# A helical minibinder against a PTS sugar transporter subunit IIA

The binder covers a patch of the PTS sugar transporter subunit IIA from Selenomonadaceae made of one exposed helix face, the loop leading into it, and a neighbouring polar rim. Two helices of the 63-residue binder lie across this patch. All structures and binding outcomes here are computed predictions, and none comes from an assay.

Target sequence: MKMIFVANEHLATALQESLAGYFDRPDTAAVDFCYPDHEAGTRRLAKILSEALDRNPAENFLILADTFGSTAYNETSLLLSRTGLSGRAVVVTGMNLPMAIKYYGLKDAVSLGYLHELQEDAAKESYAG

Starting binder: QSLRARALRAQIAVTAENMRRTRERIREVAENSDGDEQDREDIEFLQDVYRAQFAQYRRLLAQ

Co-folded model of the target and the binder:
């Protein structure tokens, strides 16, 4: 599946660059959502999703987001809904480099359904504090 | 002590800013809507996000 970093401001690009220190030319994308122009970030994400599906119509998406309820999280979720891709993507919040390393190593060895279960359990506990 | 207090104030401020942006986005979708199902789903999603953000905001204030 295709791994994509989304975050407010510049965190997504920074995390993508950091991951490249641990994997040889990792196949990822990054979208920085710079307030107030959420539309530019959404357009870039839509292009990334479209290009990935052109290459592999059966592609699934693992999206790492900075934090729950950020502009990046919200706009990503809205775009997935509008494009009918919600069932082909998992959005994981609270991204950091250890998480990116773990998920990049797992993304081709596990099902989308498994990642959905991990994300749902984490979401129930992590946002509480 | 003042570093911990400043950090908590920053966490509260970030949460409040994201809440303001979520509420602003709800208004934008509602104002531009012609009432279709996708717009209603978008608003419902954002309202769910806002409720969770408000719960987090309240938890931070209680610390």
């Amino acid at each position: 599946m295709k791994m994509i970093f989304v975050a407010n401001e510049h965190l997504a690009t920074a995390l993508q660059e950091s991951l490249a220190g641990y994997f040889d030319r990792p196949d990822t994308a990054a979208v920085d959502f710079c307030y107030p122009d959420h539309e530019a970030g959404t357009r870039r994400l839509a292009k990334i999703l479209s290009e990935a599906l052109d290459r592999n119509p059966a592609e699934n998406f693992l999206i790492l987001a900075d934090t729950f309820g950020s502009t990046a999280y919200n706009e990503t979720s809205l775009l997935l809904s509008r494009t009918g891709l919600s069932g082909r993507a998992v959005v994981v919040t609270g991204m950091n480099l250890p998480m990116a390393i773990k998920y990049y190593g797992l993304k081709d060895a596990v099902s989308l359904g498994y990642l959905h279960e991990l994300q749902e359990d984490a979401a129930k506990e992590s946002y509480a504090g | 002590q003042s570093l911990r207090a400043r950090a908590l104030r920053a966490q509260i401020a970030v949460t409040a800013e994201n809440m303001r942006r979520t509420r602003e986005r709800i208004r934008e979708v509602a104002e531009n809507s012609d009432g279709d199902e996708q717009d209603r789903e978008d608003i419902e999603f954002l309202q769910d996000v806002y409720r969770a953000q408000f719960a987090q905001y309240r938890r931070l204030l209680a610390q």

The target's helix presents Y73, N74, E75, S77, L78, S81 and R82. Its loop carries F68 and G69, and its rim Y35 and H38. Each mutant is built on the running best, initially the starting binder, and compared with it.

## The middle of the patch

The first mutant combines R21->F and D42->W. Binder R21, on helix 1, rests against target Y35, while D42, on helix 2, lies on target L78. Given these edits, the binder is expected to bind far worse. No reliable pose emerges. Two charges have become bulky aromatics at once, so the loss cannot be assigned to either.

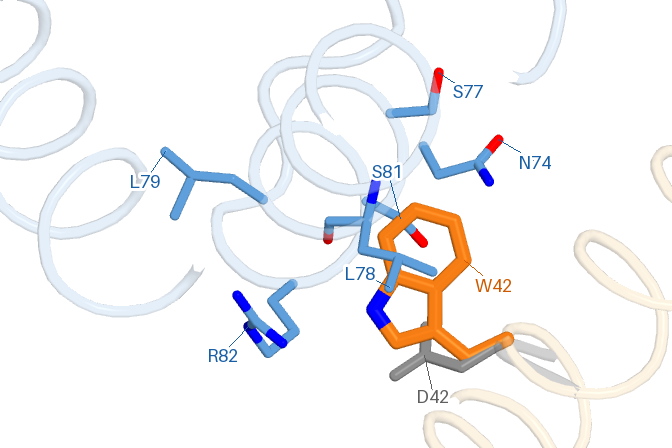
D42->W, overlaid on the earlier pose near target S77, L78, S81 and R82, with the old side chain gray, the new one orange and target residues blue. Dashes in these pictures mark polar contacts in a single prediction; the text goes by what most predictions agree on, which may be fewer bonds.

L46->R replaces a helix 2 leucine that sits against target N74 and L78. Set against the running best, this variant has far inferior predicted binding. The model cannot place it with confidence, probably because a long, charged side chain is hard to accommodate in a sheltered spot suited to leucine.

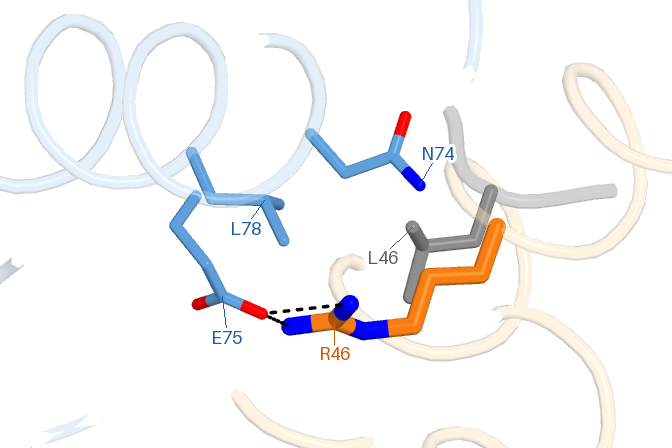
L46->R beside target N74, E75 and L78.

## The flanks and the F68 loop

V29->I adds a methylene to a helix 1 residue with no stable target contact. The variant shows improved predicted binding and becomes the running best. The isoleucine just reaches target L78, and may extend the nonpolar cover over it.

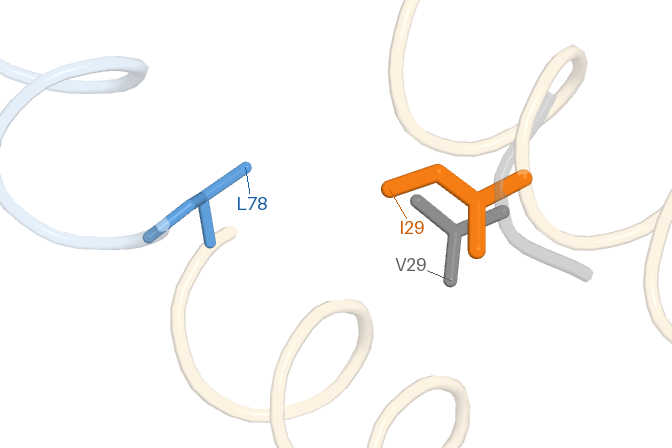
V29->I and target L78.

V49->M and A52->S alter two helix 2 residues that both lean on target F68. The modelled interface is likely worse than that of the running best. M49 reaches target G69 and Y73 as well as F68, but S52 only grazes F68. Binder F45 trades target Y73 for N74, and binder T22 loses its hydrogen bond to N74. The longer methionine may displace its neighbours, or serine may be a poor partner for the aromatic ring.

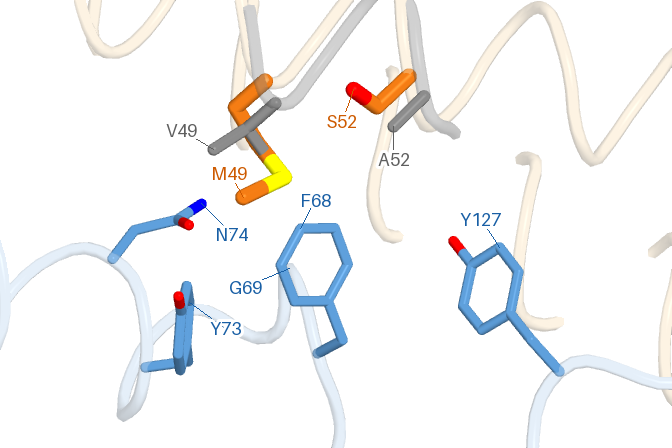
V49->M and A52->S with target F68, G69, Y73, N74 and Y127.

Next comes R21->E with D42->L, changing the binder's contacts with target Y35 and L78 respectively. This is predicted to be a far looser binder, with no dependable pose. Leucine looks a natural partner for L78, but any benefit is invisible alongside the charge reversal at binder position 21.

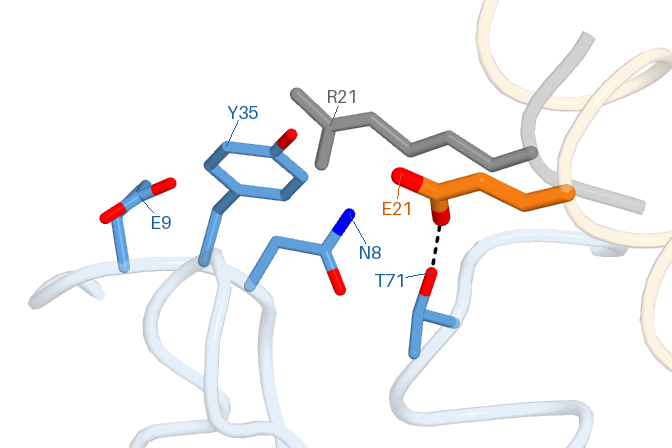
R21->E near target N8, E9, Y35 and T71.

In T22->I with Q56->E, the helix 1 threonine hydrogen-bonds to target N74, whereas the helix 2 glutamine has no persistent contact in the running best. With these edits the binder is predicted to bind better, and both are carried forward. I22 brushes target G69 and N74, and E56 makes no lasting contact. Binder N18 now settles against G69, as does Q53, which gives up its hydrogen bond to that residue's backbone. Closer packing on the loop may outweigh the lost hydrogen bonds, though the two edits cannot be separated.

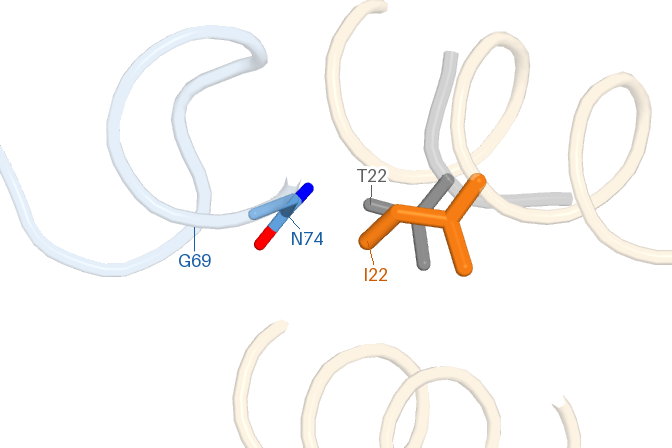
T22->I beside target G69 and N74.

## Helix 1 and the polar rim

R21->D and I22->A shorten adjacent binder residues, one lying on target Y35, the other lightly touching G69 and N74. Compared with the running best, predicted binding is far inferior. D21 only skims target T71, and A22 holds no contact. Binder R20 loses a hydrogen bond to Y35, and binder R25 its packing on target H38 and E75. The shorter pair seems to leave helix 1 poorly supported.

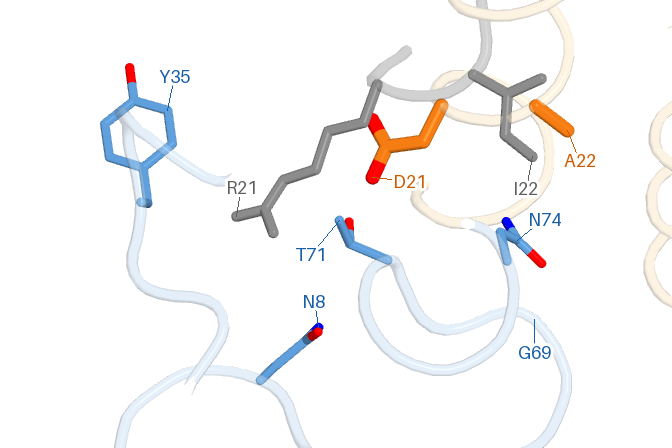
R21->D and I22->A with target N8, Y35, G69, T71 and N74.

E28->L and D42->V replace two binder acids, the first hydrogen-bonded to target H38, the second resting on target L78. The variant shows greatly reduced predicted binding. V42 still meets L78, but L28 loses touch with the target. Binder R25 takes over hydrogen bonding to H38 and stops packing on target E75, while binder R20 and Q38 lose their bonds to target Y35 and S81. New contacts, including a salt bridge from binder R21 to target E9, apparently do not make up for the disturbed polar network.

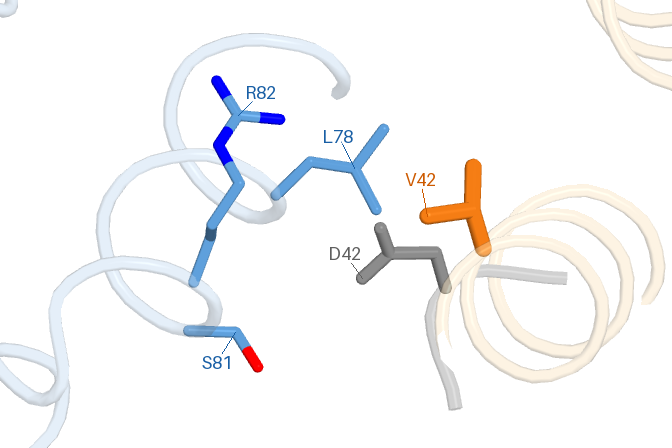
D42->V near target L78, S81 and R82.

R25->E reverses the charge of a binder arginine that lies against target H38 and E75, forming a salt bridge with E75 despite the nearby positive charge of target R82. The computed interface is likely far worse, and no convincing pose is found. Putting a carboxylate opposite E75 presumably turns attraction into repulsion.

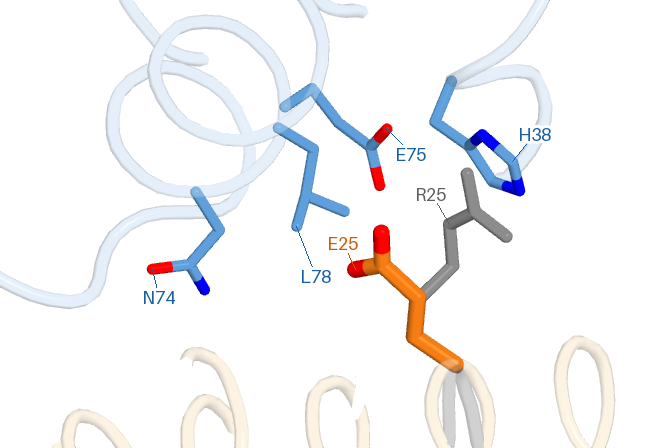
R25->E, overlaid on the earlier pose, with target H38, N74, E75 and L78.

The edit under evaluation now is V14->S, at a helix 1 position with no steady hold on the target. The result is a tighter predicted binder, which becomes the running best. Serine makes no stable contact either, so the contacts do not explain the gain.

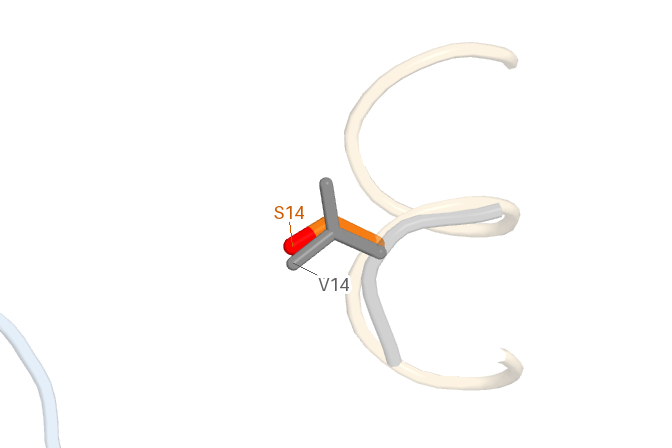
V14->S, with no target residue close enough to be drawn.

E24->D and F54->L trim a binder glutamate that now only grazes target Y35 and a helix 2 phenylalanine with no regular target contact. With these edits the binder is expected to bind about as well as before, and the running best stands. D24 still grazes Y35 and L54 remains out of contact, which suggests some latitude at both positions.

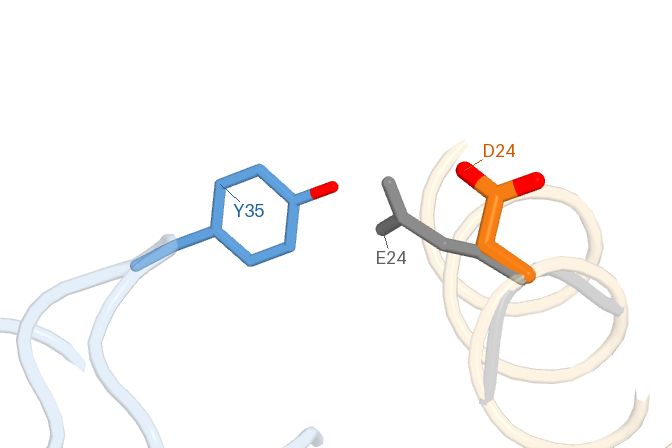
E24->D beside target Y35.

N18->S and D42->L change the binder residues lying on target G69 and L78. Against the running best, this mutant is far inferior in predicted binding and has no trustworthy pose. Serine may be too short to reach the loop, but the accompanying loss of the aspartate prevents a verdict on it.

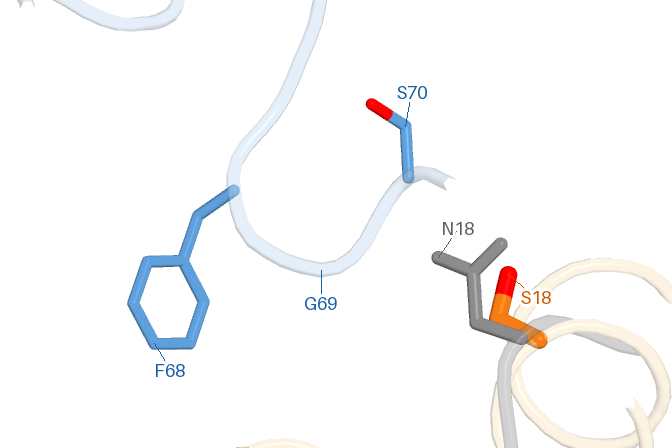
N18->S, overlaid on the earlier pose, near target F68, G69 and S70.

R21->E now appears alone, replacing the binder arginine on target Y35. The variant shows reduced predicted binding. E21 makes only glancing contact with target T71, and binder E28 loses its hydrogen bond to target H38. Arginine's long, flat-ended side chain probably suits the tyrosine ring better, and an acid may be unwelcome near target E9. The drop is milder than when D42->L came with it, hinting that the leucine added harm, although the backgrounds differ.

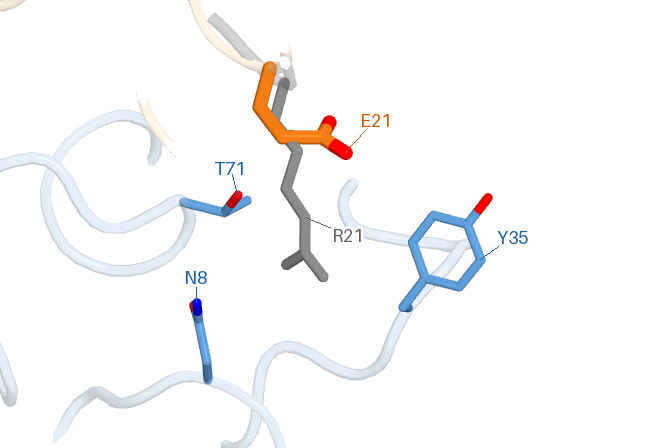
R21->E with target N8, Y35 and T71.

## Helix 2 along the target helix

D42->N keeps the shape of the binder residue on target L78 but removes its charge. This interface is predicted to be far worse than that of the running best, and the model settles on no credible pose. So small a change points to the carboxylate itself. It may complement target R82 or help position binder R25, though its modelled contact with the target is packing and includes no salt bridge.

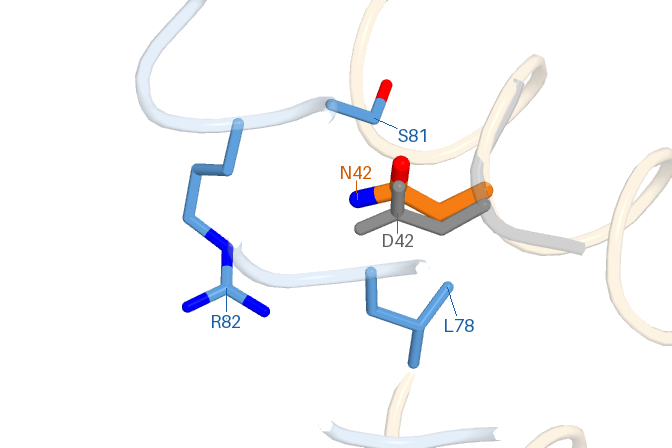
D42->N, overlaid on the earlier pose, near target L78, S81 and R82.

D42->F puts an aromatic ring at that same contact with target L78. The result is predicted to be a far looser binder. It adopts a different pose, in which F42 just brushes target Y22, P98 and I101. Together with the asparagine, this suggests that the original site needs the negative charge and that nonpolar bulk is no substitute.

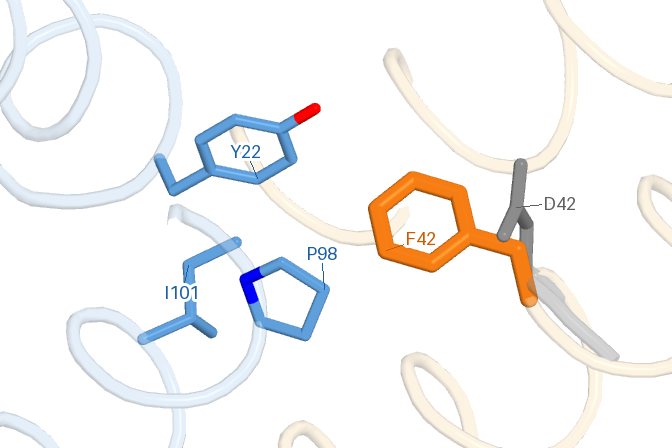
D42->F with target Y22, P98 and I101, the old binder superimposed on the mutant's pose.

F45->W and V49->H enlarge two binder residues: the phenylalanine nestled among target Y73, S77 and L78, and the valine on target F68. Given this pair, the binder is expected to bind far worse. Its placement becomes uncertain. Tryptophan may overfill the site, histidine may be too polar or bulky beside F68, or both.

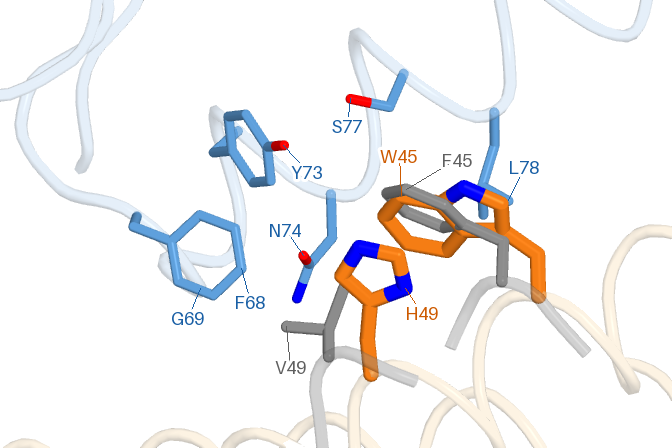
F45->W and V49->H with target F68, G69, Y73, N74, S77 and L78.

## What the target wants

The best design overall carries V14->S, T22->I, V29->I and Q56->E. It is predicted to bind far better than the starting binder, with a confidently modelled interface.

Final binder: QSLRARALRAQIASTAENMRRIRERIREIAENSDGDEQDREDIEFLQDVYRAQFAEYRRLLAQ

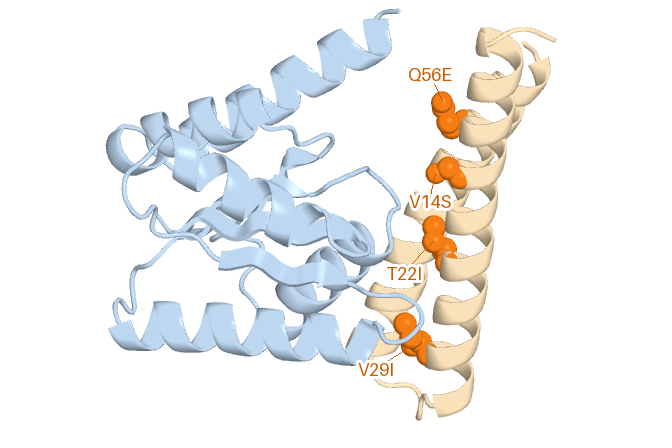
The whole final complex, with the target pale blue, the binder pale orange and side chains that differ from the start as orange spheres.

The predictions favor a nonpolar strip on binder helix 2: F45 against target Y73, S77 and L78, L46 against N74 and L78, and the compact V49 and A52 against F68. Binder N18 and Q53 cover target G69. Isoleucine is favored at binder position 29 and, together with E56, at position 22. Serine is favored at 14, for reasons the contacts do not reveal.

Around this strip they favor specific polar partners: binder R25 for target E75, R21 along target Y35, and aspartate at binder position 42, where even asparagine is predicted to weaken binding greatly. The modelled hydrogen bonds from binder E28 to target H38 and from binder Q38 to target S81 complete the rim, though neither is tested alone.

The predictions argue against acids at binder positions 21 and 25, arginine at 46 and a neutral residue at 42. On the weaker evidence of paired edits, they also argue against larger or more polar side chains at 45, 49 and 52.